# Reshaping a nanobody against a Streptococcus suis regulatory protein

The surface covered by this nanobody was a largely helical patch on a regulatory protein from Streptococcus suis, where exposed hydrophobic side chains lay among lysines, arginines and glutamates.

Our target: MNHLIVREHNSLFKIMFQDIFYISTDQENPRILNIITSDHVYRKYGSLKDIEIEAFLTFTRCHRKFLVNLEKVLSIDKQNRKLIFKNKNIRSIECSRRNFKKVEQIWDSI

Our starting nanobody: QVQLVESGGGLAKPGGSLRLSCVATGTDFSISLKGWYRQAPGKDRELVAEILDSDSTRYADSVKGRFTISRDDAKNAVYLQMSDLKSEDTAVYYCNIRTRKPGSRTPEEDNYWGQGTRVTVSS

Here is the predicted structure of the unmutated complex.
């Protein structure tokens, strides 16, 4: 599997994993996921846990609320544990203290 | 050469418990999906439980609440605690480890299987 299917406005969208910067839980409804791409933020029902397992080749858990595609990360701010993306329009995300060492190791090796 | 060594199978009575262990040698895992599958006579191999290095887990509906998967990175091990065993849990249990290849630009995995350990639940 290399994509997600999202339904919006009577349309189906095929979102390739390689086009996703990160996936987050929605702040108001944790059963809704926000899927961040360069052009649009898609929303679908789901859990980060299920996507993390299904797509473990592409996404890495960096925070309780975030799955990140580390191929999209330009730099890591070690002082603030932030992941800065190759696209300036994509807001940086925080990596939790628990996950930070693993995320750095993976990012350095890819 | 990667080897997965399973242990802990055997005979149990209904309502009993067993703890399966799988220790991997021959490689280090940085990102892995570790799991247990089972195959009963005359049936297809089915997922029992799996765990990521983030501790995210998934269980088959038939074992949810009775079985617990866990891992110990220092020992390069994955475990299956089986409680409230039933006759339908009788099967050969296989350890499975899938890893993300390091340094690969495209998503690729290595996939490893153990030889299996037999679990028999009978009165």
């Amino acid at each position: 599997m290399n994509h997600l299917i999202v339904r919006e406005h009577n349309s189906l969208f095929k979102i390739m994993f390689q086009d996703i910067f990160y996936i987050s839980t929605d702040q108001e409804n944790p059963r809704i996921l926000n899927i961040i791409t360069s052009d649009h933020v898609y929303r679908k029902y789901g859990s980060l846990k299920d996507i993390e397992i299904e797509a473990f080749l592409t996404f890495t858990r960096c925070h309780r609320k975030f799955l990140v595609n580390l191929e999209k990360v330009l730099s890591i701010d070690k002082q603030n544990r932030k992941l800065i993306f190759k696209n300036k329009n994509i807001r940086s995300i925080e990596c939790s203290r628990r996950n930070f060492k693993k995320v750095e190791q993976i990012w350095d090796s890819i | 050469q990667v080897q997965l060594v399973e242990s802990g199978g055997g005979l149990a009575k209904p309502g009993g418990s067993l703890r399966l262990s799988c220790v991997a040698t021959g490689t280090d895992f940085s990102i892995s999906l570790k799991g247990w599958y089972r195959q009963a006579p005359g049936k297809d191999r089915e997922l029992v439980a799996e765990i990521l290095d983030s501790d995210s887990t998934r269980y088959a509906d038939s074992v949810k609440g009775r079985f617990t998967i866990s891992r110990d990175d220092a020992k390069n091990a994955v475990y299956l605690q089986m409680s409230d065993l039933k006759s339908e849990d009788t099967a050969v249990y296989y350890c499975n480890i899938r890893t993300r290849k390091p340094g690969s630009r495209t998503p690729e995995e290595d996939n490893y299987w153990g030889q299996g350990t037999r679990v028999t639940v009978s009165s």

Every structure and outcome we will discuss was computed, and none was measured. Residues are numbered sequentially along each chain, without an antibody numbering scheme.

## 1. L33I

We begin in CDR1 with L33I, whose predicted effect was negative. Leucine had rested against the target's Ile53 and Phe56, while isoleucine reached only Phe56, and the binder's Leu52 and Arg98 lost their packing on that ring. Branching closer to the backbone may have disturbed the fit.

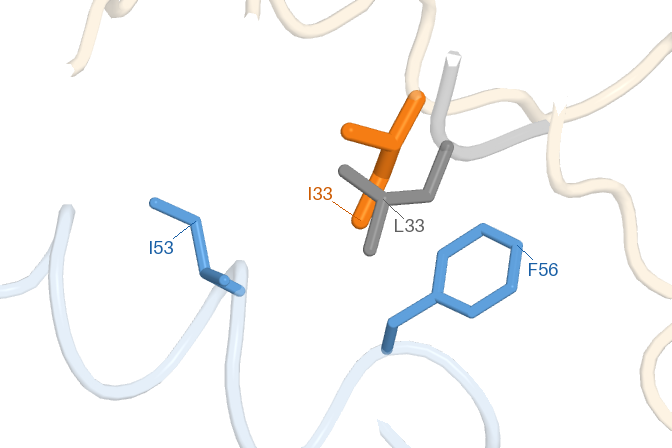
L33I beside target Ile53 and Phe56, with the old side chain gray, the new one orange and target residues blue. In every panel, a dashed line is a polar contact in that particular model; the discussion ignores those that don't recur across predictions.

## 2. R100Y

R100Y, in CDR3, had a strongly negative predicted effect. Arginine had leaned on target Leu57 and hydrogen-bonded to Thr60 and the backbone of Phe56, Leu57 and Phe59. With tyrosine, the nanobody could not be placed reliably, perhaps because a phenol cannot reproduce arginine's fan of hydrogen-bond donors.

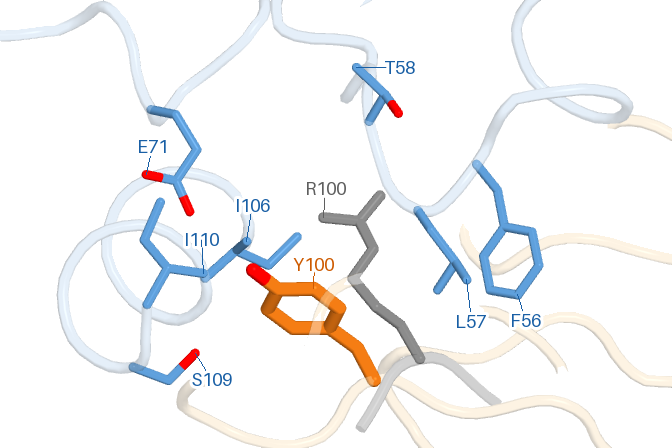
R100Y among target residues including Phe56, Leu57, Glu71 and Ile110.

## 3. I31Y+R100S

For I31Y+R100S, the predicted effect was also strongly negative. The pair replaced Arg100 along with CDR1's Ile31, which had sat against target Ile106. No dependable arrangement of the complex emerged, and we cannot divide the cost between the swaps.

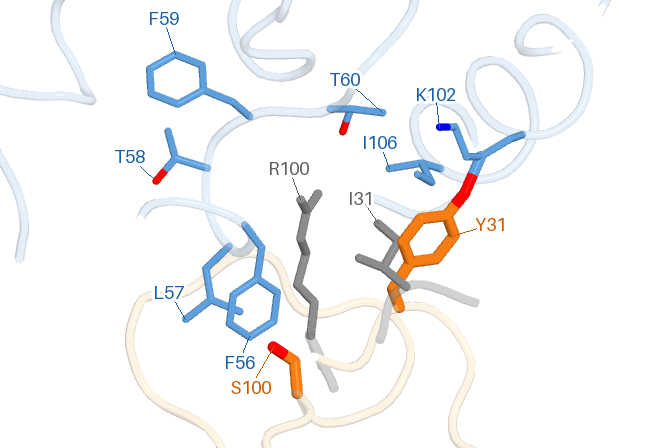
I31Y+R100S with target residues including Phe56, Leu57, Thr60 and Ile106.

## 4. S104T

The CDR3 swap S104T was predicted to be neutral, so the starting design stayed. Serine had grazed target Glu71, and threonine merely brushed Ser109 and Ile110. At this fringe, an extra methyl group apparently mattered little.

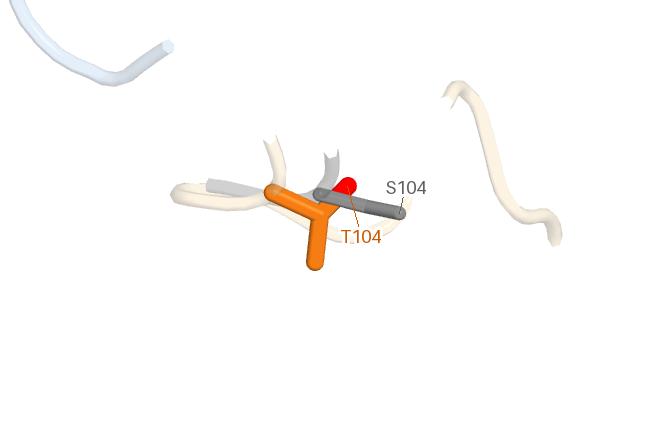
S104T, with no target residue near enough to draw.

## 5. D53H

With D53H, in CDR2, the predicted effect was positive, giving a new best design so far. Aspartate's salt bridge to target Lys102 gave way to glancing contacts with Lys102 and Ile106, which hardly explains a gain. Elsewhere, though, binder Arg100 paired with target Glu71 and settled against Ile110 while releasing the Phe56 backbone. The benefit may have come from that rearrangement.

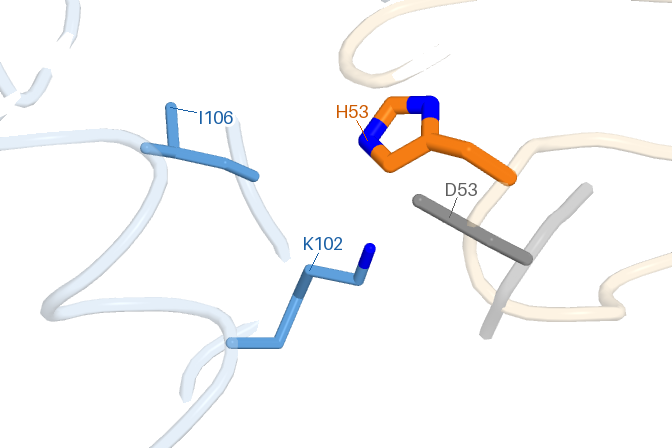
D53H beside target Lys102 and Ile106.

## 6. R100L

Added to D53H, R100L had a negative predicted effect. Leucine preserved the packing on target Leu57 but gave up the hydrogen bond to its backbone, the Glu71 salt bridge and the Ile110 contact. A hydrocarbon side chain seemed to do only part of arginine's job.

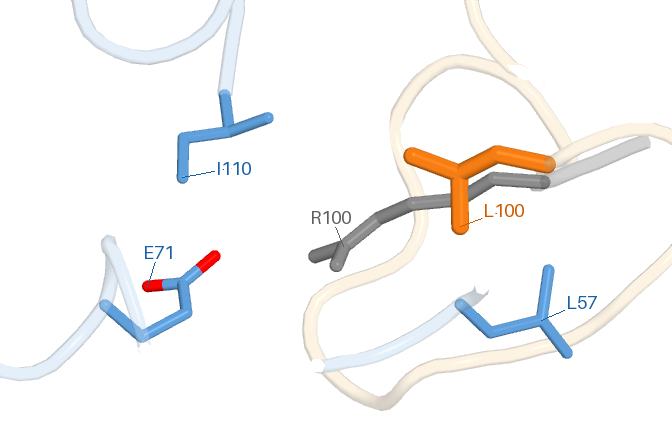
R100L with target Leu57, Glu71 and Ile110.

## 7. E109Y

Farther along CDR3, the predicted effect of E109Y was strongly negative. Glutamate had only skimmed target Phe56 and Leu57, whereas tyrosine lay against both. However, binder Ile31 came away from target Phe56, and binder Leu33 from target Ile53. The bulky ring may have gained its contacts at CDR1's expense.

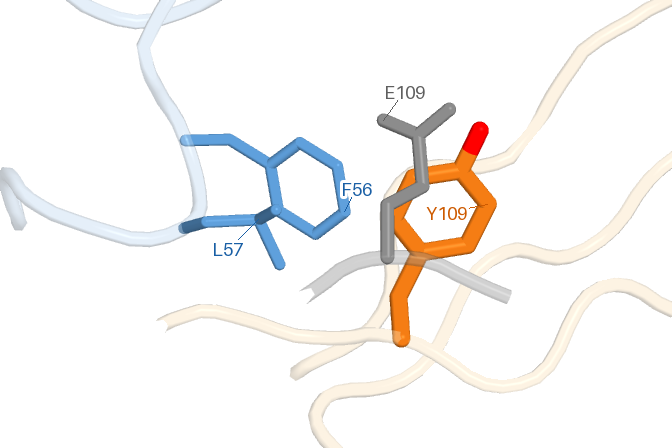
E109Y beside target Phe56 and Leu57.

## 8. E109R

Reversing the same charge with E109R gave a negative predicted effect. Arginine found no lasting partner in place of glutamate's light contacts. Among other shifts, binder Arg100 lost its salt bridge to target Glu71, so another positive charge may have unsettled the loop.

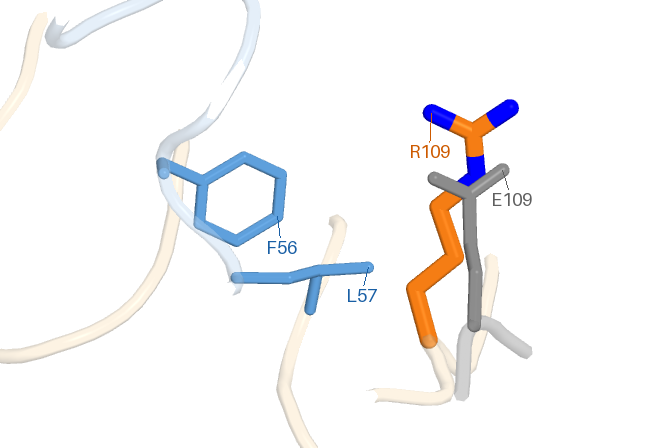
E109R with target Phe56 and Leu57.

## 9. S30V

Back in CDR1, S30V had a positive predicted effect and joined D53H in the best design so far. Serine had scarcely reached target Lys102, but valine nestled against Lys102, Gln105 and Ile106. It probably suited the nonpolar surface formed by isoleucine and the carbon stems of its polar neighbors. Binder Asp28 also gained a hydrogen bond to target Ser109, although binder Ile31 and Leu33 lost some packing.

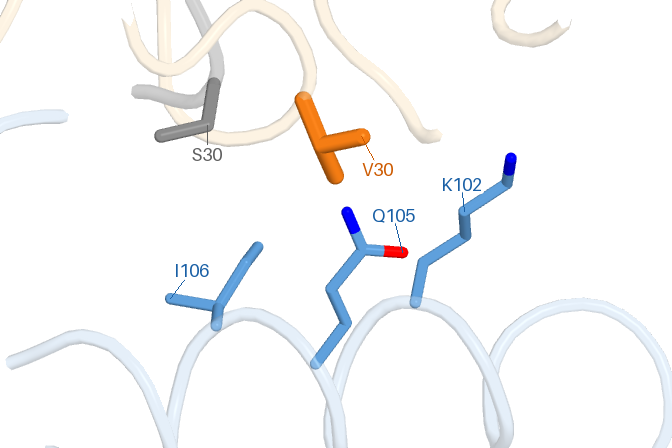
S30V beside target Lys102, Gln105 and Ile106.

## 10. R58K+R100K

The predicted effect of R58K+R100K was strongly negative. In CDR2, Arg58 had packed against target Ile53 and paired with Glu54, while lysine only grazed Ile53. Binder Lys100 kept the salt bridge to target Glu71 but lost Ile110. Preserving charge was apparently insufficient, though either swap could have been responsible.

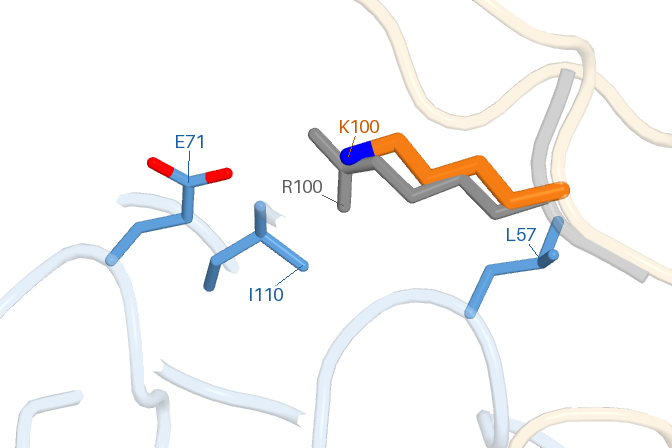
The R100K swap with target Leu57, Glu71 and Ile110.

## 11. V30P

V30P came out with a negative predicted effect. Valine's packing along the target helix dwindled to a faint touch on Lys102, and binder Asp28 let go of target Ser109. Proline restricts the backbone, which may have held CDR1 away from this helix.

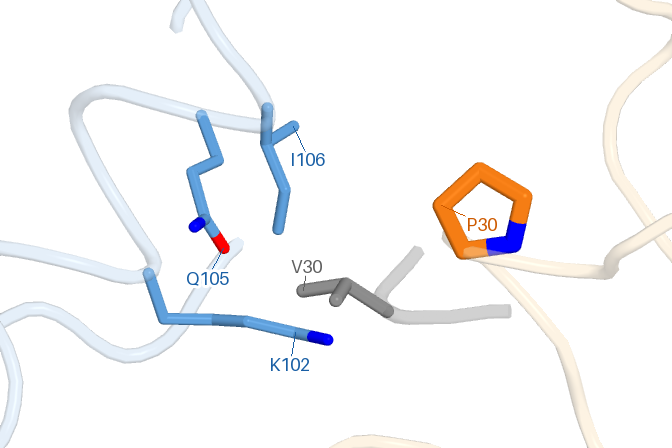
V30P with target Lys102, Gln105 and Ile106.

## 12. L33G+L52Y

Combining CDR1 and CDR2 swaps in L33G+L52Y produced a strongly negative predicted effect. Glycine surrendered most of leucine's contact with target Phe56. Tyrosine retained Leu52's contacts with target Ile53 and Phe56 but lost Glu52. Added bulk in one place probably failed to make up for a gap in the other, although neither swap was tried alone.

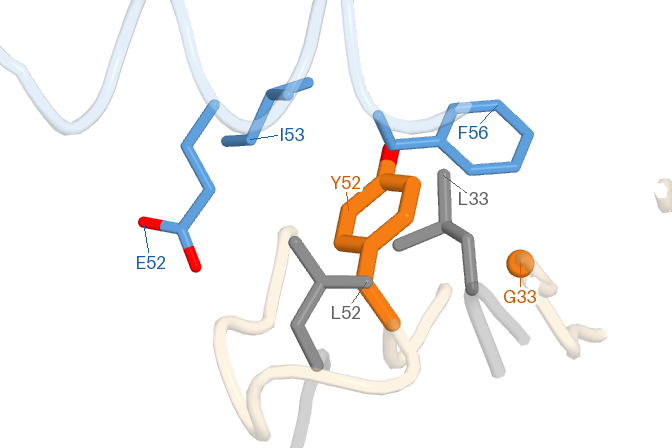
L33G+L52Y beside target Glu52, Ile53 and Phe56.

## 13. S54R

For S54R in CDR2, the predicted effect was strongly negative. Serine had hydrogen-bonded to target Glu52, rested on Arg61 and made a backbone hydrogen bond with the target's Arg98. Arginine lost these and brought its positive charge near that same Arg98, suggesting repulsion and perhaps crowding.

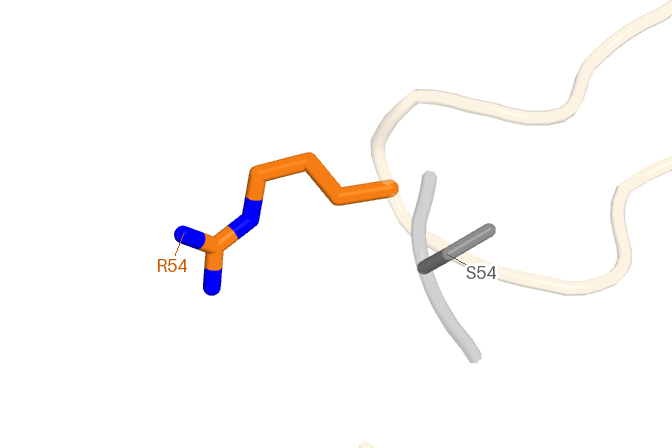
S54R with the old binder laid onto the new pose and no target residue near enough to draw.

## 14. D55G

Next door, D55G had an essentially neutral predicted effect and was not kept. Glycine lost aspartate's salt bridge to target Arg98, while, among other shifts, binder Ile31 and Leu33 regained packing. Either the changes offset one another or that salt bridge contributed little.

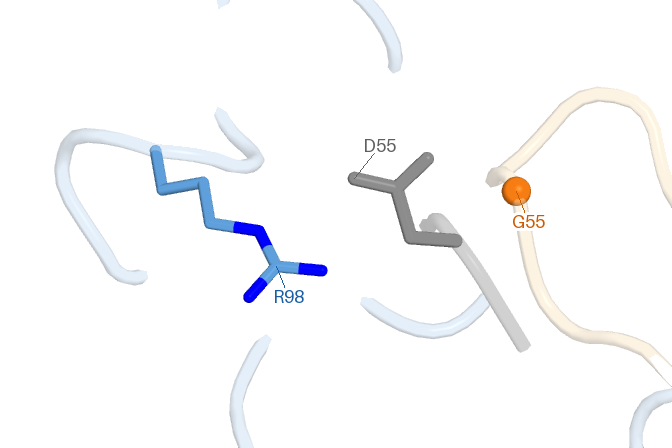
D55G with target Arg98.

## 15. D28N+E108L

D28N+E108L had a positive predicted effect, and both swaps entered the best design so far. In CDR1, asparagine kept aspartate's hydrogen bond to target Ser109. In CDR3, leucine brushed target Leu57 much as glutamate had. Each swap removed a negative charge, but the contacts do not explain the gain, and neither swap can take sole credit.

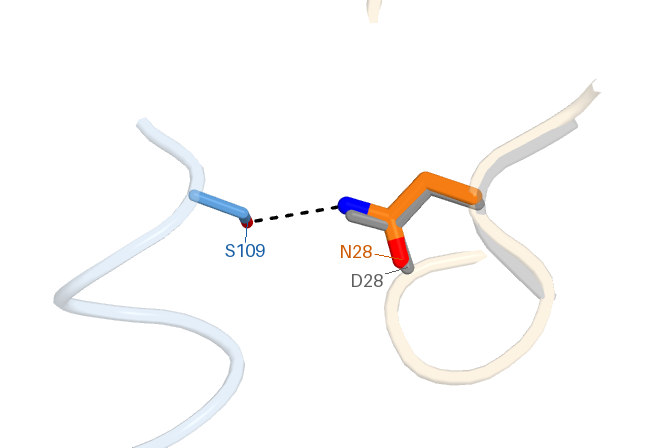
The D28N swap beside target Ser109.

## 16. S56H

In CDR2, the predicted effect of S56H was negative. Serine had lain against target Lys49 and hydrogen-bonded to Glu52. Histidine packed against Lys49, Glu52 and Ile53 and bonded to the Lys49 backbone, but the Glu52 hydrogen bond disappeared, as did binder Thr57's backbone bond to target Lys49. Those polar contacts may have been worth more than the extra packing.

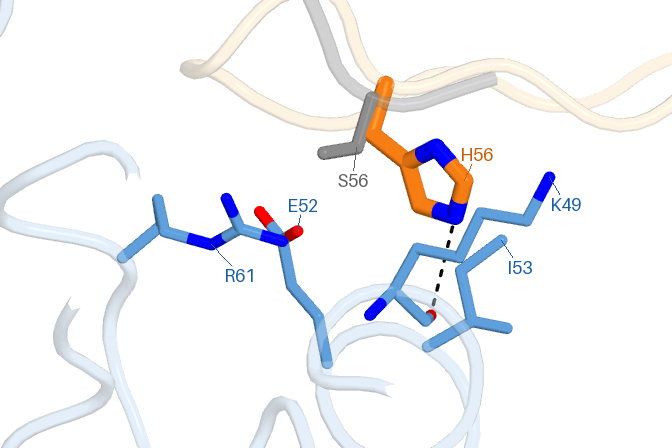
S56H among target Lys49, Glu52, Ile53 and Arg61.

## 17. N28K+E109D

The variant N28K+E109D showed a strongly negative predicted effect. Lysine lost asparagine's hydrogen bond to target Ser109 and found no stable replacement, while aspartate still lay against target Leu57 as glutamate had. Binder His53 and Ser54 also lost their contacts with target Arg61. The local change was clearer at position 28, but the swaps were not separated.

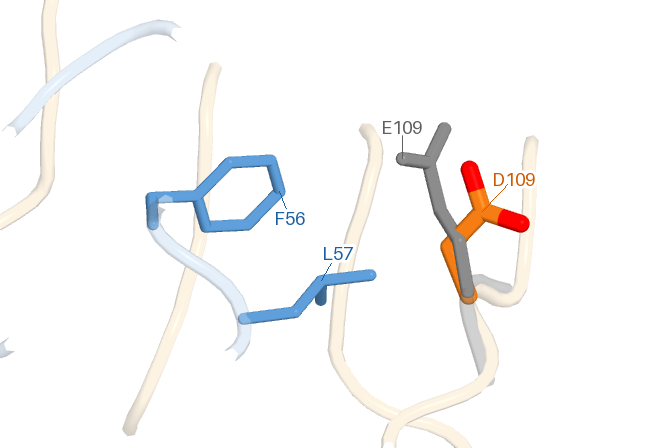
The E109D swap with target Phe56 and Leu57.

## The resulting design

The overall best was variant 15, carrying D28N+S30V+D53H+E108L. Relative to the start, the predicted effect was strongly positive, and the interface was modelled with confidence.

Its sequence: QVQLVESGGGLAKPGGSLRLSCVATGTNFVISLKGWYRQAPGKDRELVAEILHSDSTRYADSVKGRFTISRDDAKNAVYLQMSDLKSEDTAVYYCNIRTRKPGSRTPLEDNYWGQGTRVTVSS

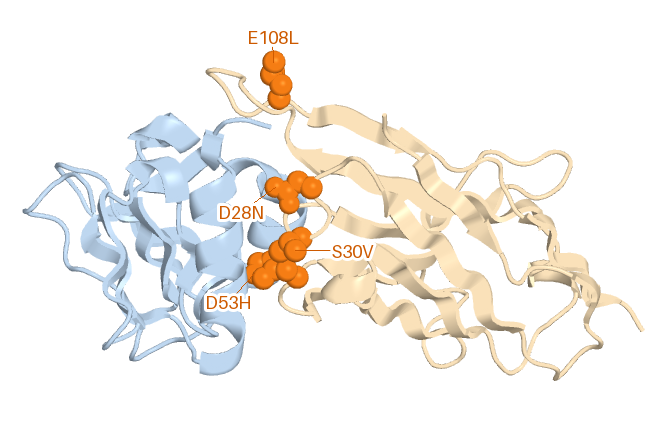
The whole final complex, with the target pale blue, the binder pale orange and side chains that differ from the start as orange spheres.

## What this target wanted

So what did the predictions favor? In CDR1, they favored a compact hydrophobic side chain, Val30, against target Lys102, Gln105 and Ile106, with Ile31 alongside and Asn28 hydrogen-bonding to target Ser109. Binder Leu33 and Leu52 covered target Phe56, and neither variant that altered them helped.

In CDR2, histidine was preferred to aspartate at position 53, and small serines at 54 and 56 supplied hydrogen bonds to target Glu52. In CDR3, Arg100 combined a salt bridge, a backbone hydrogen bond and packing, and every variant replacing it fared worse.

The predictions argued against proline at binder position 30, arginine at 54, histidine at 56, and tyrosine or arginine at 109. A larger side chain could gain contacts of its own while its neighbors lost theirs, so each swap was best judged across the whole interface.